# A nanobody against an NlpC/P60 domain-containing protein

## How the starting design sits

Our starting design is a nanobody that meets its target, an NlpC/P60 domain-containing protein, with its CDR loops and a stretch of framework. Every structure and binding outcome here comes from computation, with nothing measured.

Target sequence: MTVAVDTISRNALRWADEHLDSTAYTTRCLAFVEDAIERANEVEIFGGDYAGESADRYGATHTADPAPPGAFVFYRSVGDIEGIRRDWGHVGLSMGDGRVIHAWDRVRVDEASALASLSPAPGWEPLSFRGWTPLSRILEGSRPATWTTDAATAAAHQQAQWLEQDRRGSAPTR

Starting nanobody: QVQLVESGGGLVQAEGSLRLSCLVSGDISGPYVMGWYRQAPGKQREFVARIGPDGDTGYADSVRGRFTISKDNSKKTLYLQMGSLQPEDTAVYYCRLESFIKYWGQGTQVTVSS

Predicted starting complex, target first:
Amino acid sequence: MTVAVDTISRNALRWADEHLDSTAYTTRCLAFVEDAIERANEVEIFGGDYAGESADRYGATHTADPAPPGAFVFYRSVGDIEGIRRDWGHVGLSMGDGRVIHAWDRVRVDEASALASLSPAPGWEPLSFRGWTPLSRILEGSRPATWTTDAATAAAHQQAQWLEQDRRGSAPTR
Amino acid sequence: QVQLVESGGGLVQAEGSLRLSCLVSGDISGPYVMGWYRQAPGKQREFVARIGPDGDTGYADSVRGRFTISKDNSKKTLYLQMGSLQPEDTAVYYCRLESFIKYWGQGTQVTVSS
Repeated sequence: MTVAVDTISRNALRWADEHLDSTAYTTRCLAFVEDAIERANEVEIFGGDYAGESADRYGATHTADPAPPGAFVFYRSVGDIEGIRRDWGHVGLSMGDGRVIHAWDRVRVDEASALASLSPAPGWEPLSFRGWTPLSRILEGSRPATWTTDAATAAAHQQAQWLEQDRRGSAPTR
Repeated sequence: QVQLVESGGGLVQAEGSLRLSCLVSGDISGPYVMGWYRQAPGKQREFVARIGPDGDTGYADSVRGRFTISKDNSKKTLYLQMGSLQPEDTAVYYCRLESFIKYWGQGTQVTVSS
């Protein structure tokens, strides 16, 4: 392998940092962390259809603080989507120093323990820590992929487009 | 409930063309990305193409220059124009909509004969 796991995590965290304050990933926490790995490293990874399912598939069983850089840090996030109440989950990318970069109302950095204090959407329970999955596990079964979309450019365009939709009375749900 | 229904698959000879469609029904809050994935028998599902809400696109290297993703918001339909088809493109093609969760269609079979 010509690229070490620590190189992959550094690339992903740099990509994620370049997206700070972006609203392109609002309500898409899993997509954010997956894009950070995939776009920065030209790979495709395979998780679940939502954060909670990804936690199940990867086995988010590690709890030691801090999670290593590039780990996926999972939280329970219980609420209703399409009439189904379940732990849909929330996920962020570990920075290796006890902080997590993640897509909430915007891409932001919070202490891993502080995510439980974020105000949930109406009808949702506050986040509670579940566990984390090391990047080496995330990369199991990954495949090379080339991504030509500039995620930073797409994020900026999405933010502008979303603001237009919001002015017309459509609001995002969390 | 969000539903995705693909159509347009079929049997085609190598170097031929097909156009896939994906009809979206239901309401989706917030920004979302749509895309096409494919899965050949015995293989993992793989990324093919994606289009963001601003119309920005991305493609897997294996299809770049041969496939074009587009959408028609008035018809709530996603398209994949596939040209220069090769036997290696044989797969079930899935429409995907990525919002809070990932929604998948049931898939449409594309078979490319040599």

Numbering runs sequentially along each chain, without an antibody numbering scheme. The binder's CDR3 lies against target Arg28, Glu34, Asp49 and Trp88. Its CDR2 faces target Arg39 and the stretch from Trp147 to His157, while the framework reaches target Phe46 and Arg143. Each new design is compared with the working design, the best so far.

## CDR3 and a CDR2 contact

We begin with Asp54Ser + Glu98Thr. In CDR2, Asp54 hydrogen bonds to target His157. In CDR3, Glu98 forms a salt bridge with target Arg28 and rests on Ala31, near the like charge of Glu34. The prediction labels this pair strongly affinity-reducing. No reliable pose emerges, and with two acids removed together we cannot blame either one. We keep the starting design.

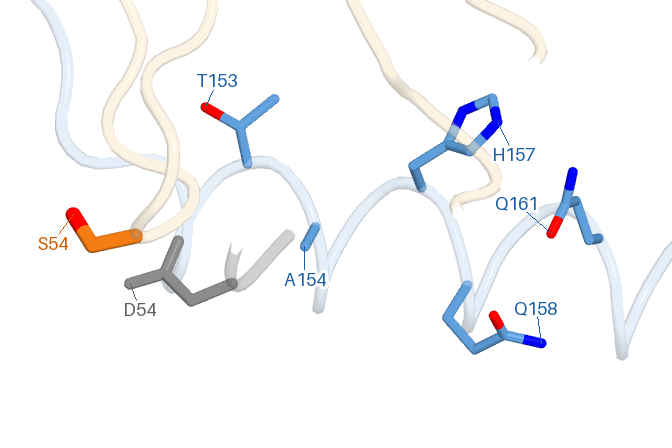
Asp54Ser near target Ala154, His157 and Gln158, with the old side chain gray, the new one orange and target residues blue. Here and below, any dashes link polar atoms that lie close in one sampled model; only those that persist from model to model count as bonds in the text.

Next is Phe100Ile, in CDR3, where the ring sits against target Thr27, Ile81, Trp88 and Trp124. Binding drops, according to the model. Isoleucine still reaches Thr27 and Ile81 but loses both tryptophans, which suggests that this hydrophobic site prefers a broad aromatic face. Phe100 stays.

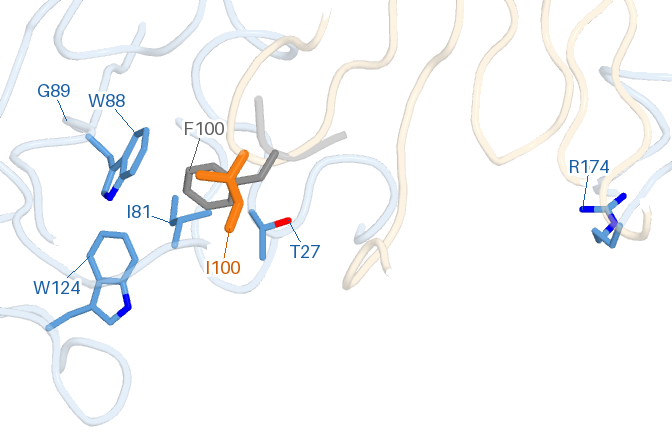
Phe100Ile among target Thr27, Ile81, Trp88 and Trp124.

Glu98Ile puts a hydrocarbon in place of the acid paired with target Arg28. With this change, predicted binding weakens sharply. The model cannot settle on a pose, so there are no new contacts to read, but losing the salt bridge is a plausible cause. We retain Glu98.

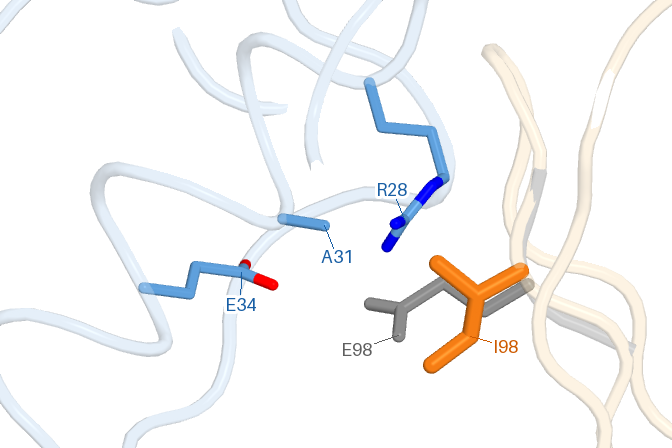
Glu98Ile beside target Arg28, Ala31 and Glu34.

Further along CDR3 comes Lys102Tyr. The lysine forms a salt bridge with target Glu34 and hydrogen bonds to the backbones of Gly48 and Asp49. The sequence containing Lys102Tyr is predicted to bind more tightly. In a shifted pose, tyrosine keeps the Asp49 backbone bond, lies against target Leu30 and Ala31, and hydrogen bonds to Glu34 and the Ala31 backbone. Covering that helix while still giving Glu34 a partner probably outweighs the lost charge pair. This becomes the working design, even though binder Asp54 no longer reaches target His157.

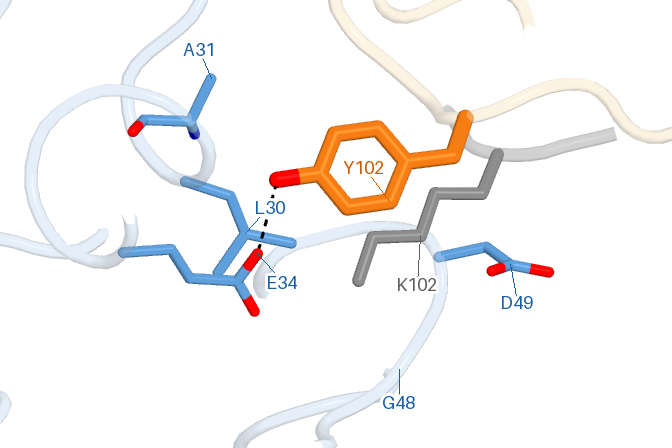
Lys102Tyr with target Leu30, Ala31, Glu34, Gly48 and Asp49.

Next door, Ile101Phe enlarges a side chain that nestles against target Tyr50 and Trp88. The model classes it as strongly affinity-reducing. The ring keeps those neighbors and adds target Asp49, but the pose moves. The contacts alone do not explain the loss; perhaps the ring is too bulky for the loop to sit as before. Ile101 remains.

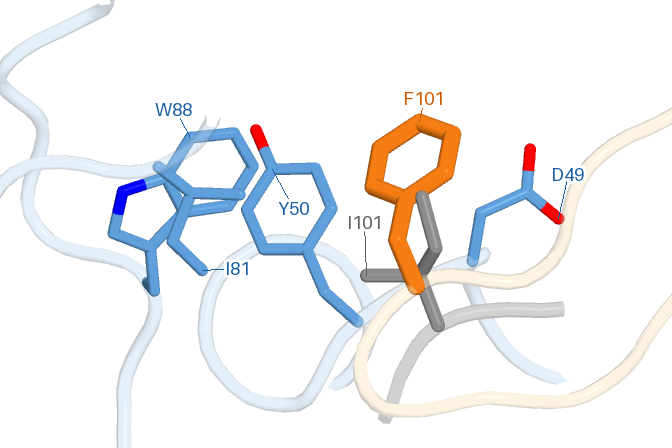
Ile101Phe near target Asp49, Tyr50, Ile81 and Trp88.

## The CDR2 edge

Now consider Asp56Trp + Thr57Phe. In the working design, Asp56 forms a salt bridge with target Arg39, and Thr57 only grazes the target from Trp147 to Asp150. When we try the pair, modelled binding rises. The pose adjusts, Trp56 rests on target Ala154, and Phe57 brushes Thr149. Binder Asp61 also gains a backbone hydrogen bond with target Thr146. Added nonpolar surface may help, though we cannot divide the credit between the changes. Both carry forward.

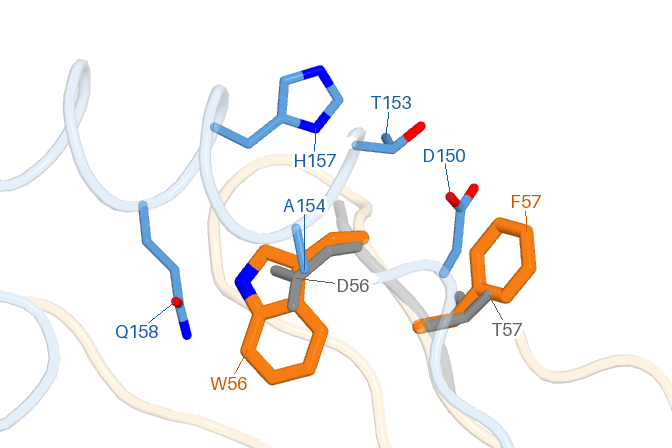
Asp56Trp + Thr57Phe near target Asp150, Thr153 and Ala154, with the old binder laid onto the new pose.

Gly58Glu adds a side chain where glycine skims target Thr148 and Thr149. With it, predicted binding improves. Glutamate forms a salt bridge with target Arg39, hydrogen bonds to Thr149 and lies along Trp147, while binder Phe57 settles onto target Asp150. The likely benefit is that Arg39 regains an acidic partner, one long enough to add packing too. Glu58 joins the working design.

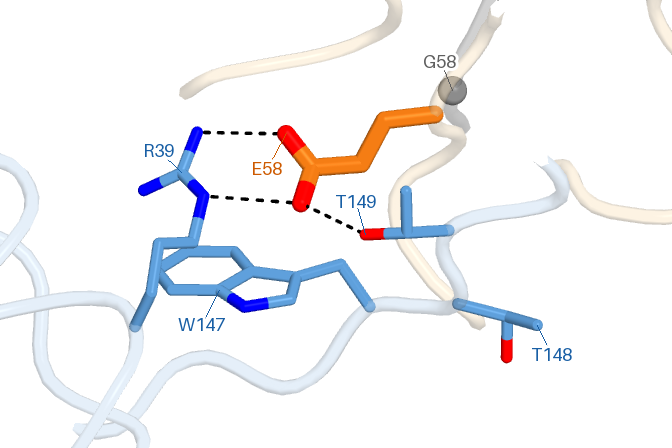
Gly58Glu with target Arg39, Trp147, Thr148 and Thr149.

Trp56Phe shrinks the aromatic side chain, which by now rests on target Ala151. This sequence is expected to bind far more loosely. Phenylalanine hardly reaches Ala151, the pose shifts, and binder Phe57, Glu58 and Asp61 each give up contact with the target. The larger indole seems to hold this whole edge in position, so we keep Trp56.

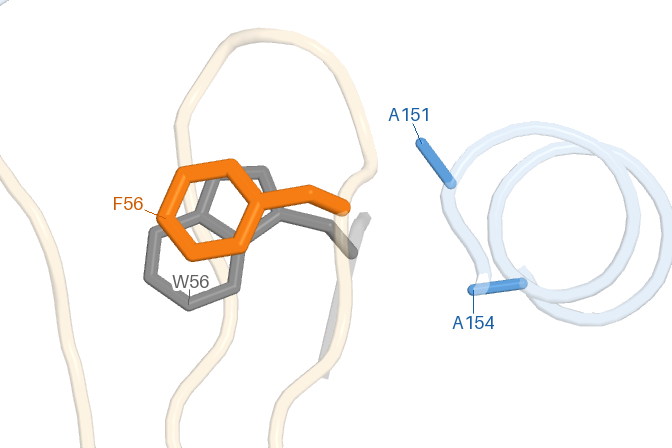
Trp56Phe beside target Ala151 and Ala154.

## Around the target's Leu30 to Arg39 helix

Tyr102Asp replaces the ring that covers target Leu30 and Ala31 and hydrogen bonds to Glu34. The computed verdict is strongly affinity-reducing. The nanobody takes a different pose, in which Asp102 has no lasting contact with the target. A short acid probably cannot cover the helix and would be repelled by target Glu34 and Asp49. Tyr102 stays.

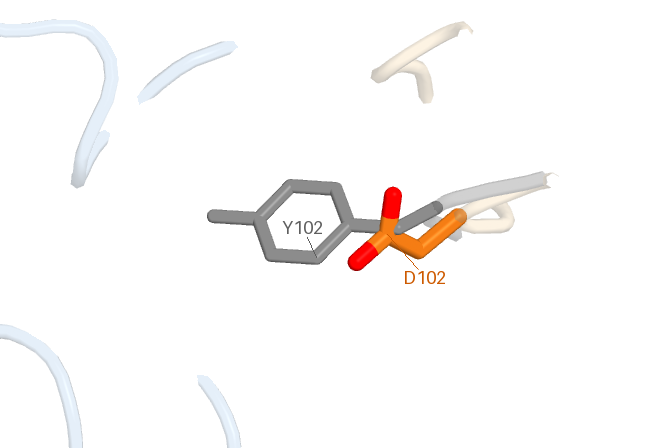
Tyr102Asp, with the old binder laid onto the new pose and no target residue close enough to draw.

In CDR2, Arg50Ile removes a charge with mixed surroundings: the arginine now pairs with target Asp35 but also sits close to target Arg39. We try it, and binding falls in the model. Isoleucine makes only glancing contact with Arg39, the pose shifts, and binder Glu58 loses its hydrogen bond to target Thr149. The salt bridge is apparently worth more than relief from the nearby positive charge. We keep Arg50.

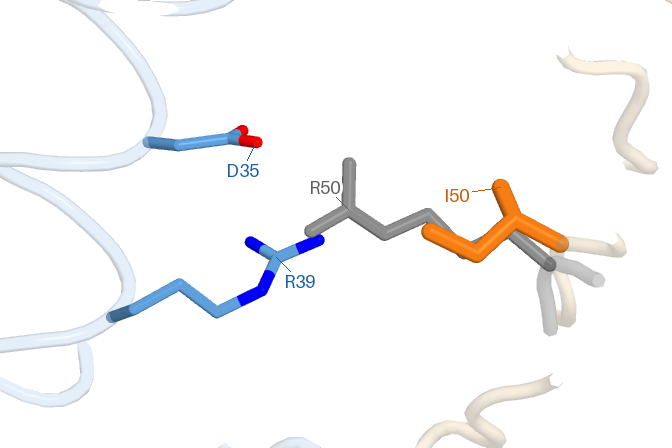
Arg50Ile near target Asp35 and Arg39.

Glu58Gly + Tyr102Lys restores two starting residues, replacing the partner of target Arg39 and the ring over target Leu30. With both changes, computed binding weakens greatly. Lysine recovers its salt bridge with target Glu34, but glycine offers almost no contact. The pose shifts, and framework Gln44 lets go of target Phe46 and Gly141. The result fits the earlier gains at these positions without telling us which loss matters more. The working design stands.

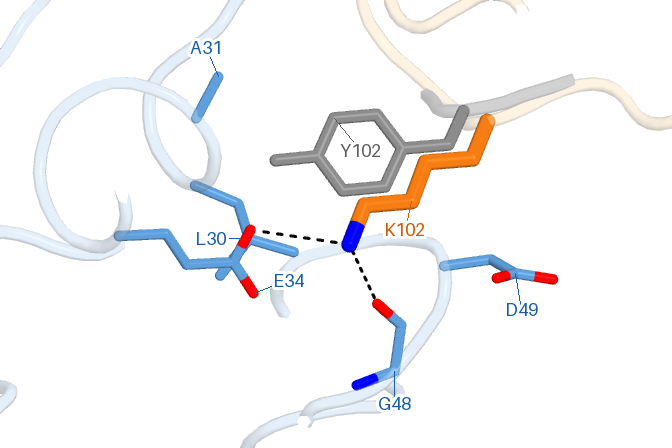
Tyr102Lys with target Leu30, Ala31, Glu34, Gly48 and Asp49.

Tyr102Arg offers a different base in place of the ring that spans target Leu30, Ala31, Glu34 and Asp49. The sequence containing it is predicted to bind about as tightly. Arginine makes the same polar contacts as lysine, including the Glu34 salt bridge, but also reaches Leu30 as tyrosine does. That suggests the position rewards touching Leu30 while partnering Glu34, with or without an aromatic ring. With no clear gain, we stay with Tyr102.

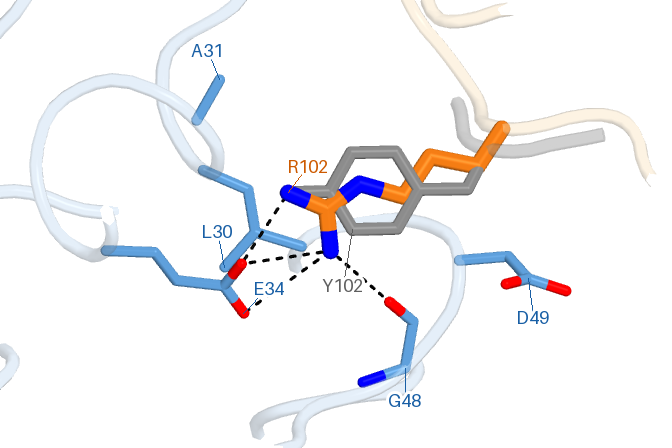
Tyr102Arg with target Leu30, Ala31, Glu34, Gly48 and Asp49.

Glu98Arg reverses a charge that pairs with target Arg28 but now also lies near target Asp35. The model marks it as strongly affinity-reducing. Arginine does form a salt bridge with Asp35, yet it abandons Arg28 and Ala31, and the shifted pose costs contacts in CDR2 and the framework. Every replacement tried here removes the acid, and each of those designs fares much worse, pointing to the Arg28 pairing as an anchor. Glu98 remains.

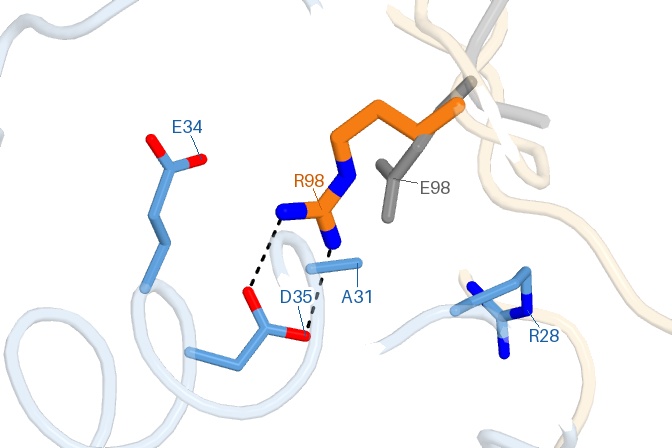
Glu98Arg among target Arg28, Ala31, Glu34 and Asp35.

## CDR3 against the target's Glu82 and Trp88

Tyr103Asn shortens a CDR3 side chain that both leans on target Glu82 and hydrogen bonds to it. On trying it, we see modelled binding drop steeply. No dependable pose is found, so the reason is uncertain. Asparagine can donate a hydrogen bond, but it may lack the reach and surface of tyrosine. We retain Tyr103.

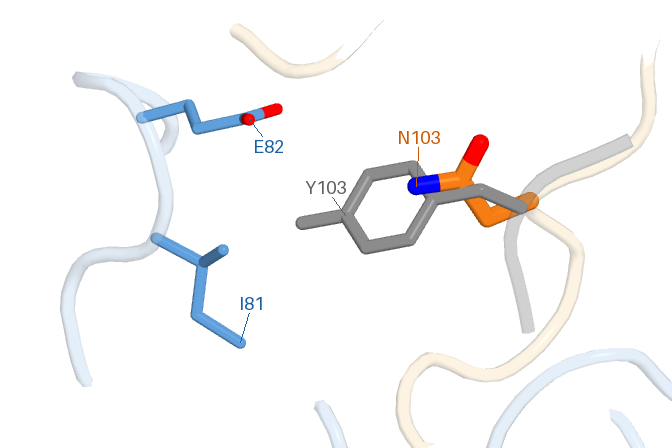
Tyr103Asn near target Ile81 and Glu82, with the variant laid onto the earlier design's pose.

Ile101Val trims a methyl group from the side chain touching target Tyr50 and Trp88. With it, predicted binding holds roughly steady. Valine keeps Trp88 but loses Tyr50, and binder Tyr103 loses its hydrogen bond to target Glu82. Those contacts appear individually dispensable, and the site seems to tolerate a smaller side chain better than a larger one. Ile101 stays.

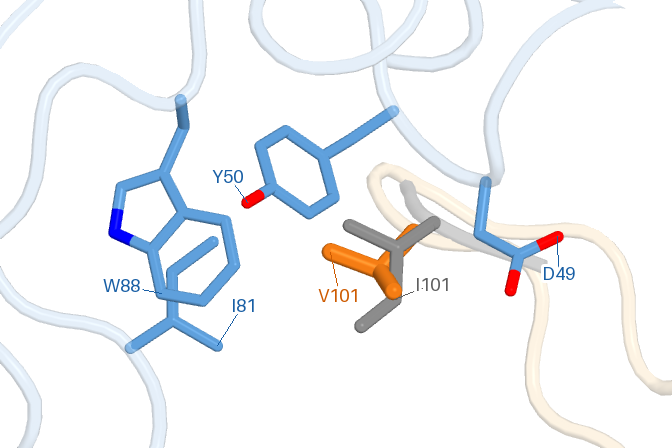
Ile101Val near target Asp49, Tyr50, Ile81 and Trp88.

## What this target wants

The best design overall carries Asp56Trp + Thr57Phe + Gly58Glu + Lys102Tyr. It is predicted to bind far better than the start, and its interface is modelled with confidence.

Final nanobody: QVQLVESGGGLVQAEGSLRLSCLVSGDISGPYVMGWYRQAPGKQREFVARIGPDGWFEYADSVRGRFTISKDNSKKTLYLQMGSLQPEDTAVYYCRLESFIYYWGQGTQVTVSS

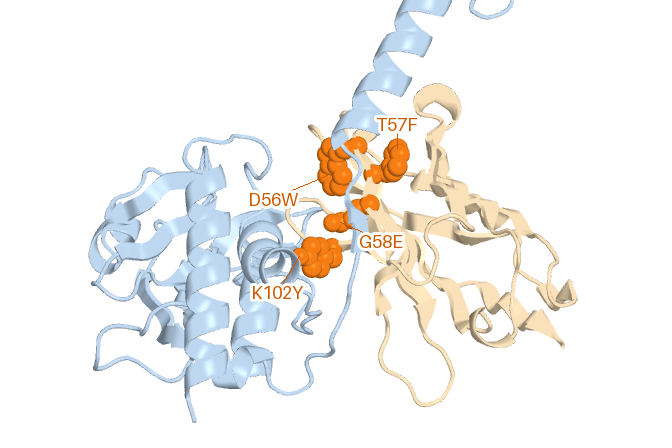
The whole final complex, with the target pale blue, the binder pale orange and side chains that differ from the start as orange spheres.

In CDR3, the predictions favor glutamate at 98 facing target Arg28, phenylalanine at 100 against the target's tryptophans, and a compact branched side chain at 101. Position 102 does best with tyrosine or arginine, which reach target Leu30 while partnering Glu34, and position 103 favors tyrosine against target Glu82.

In CDR2, they favor arginine at 50 for target Asp35, tryptophan at 56 against target Ala151, and glutamate at 58 for target Arg39. Phe57 accompanies these, though it is never tested alone. Framework contacts, including those of Gln44, Phe47 and Asp61, complete the modelled interface and are also untested.

The predictions argue against removing the charges at 50 or 98, shrinking the rings at 56, 100 or 103, putting a bulky ring at 101, or placing a short acid at 102. A charge with a good partner can be worth keeping even when a like charge sits nearby.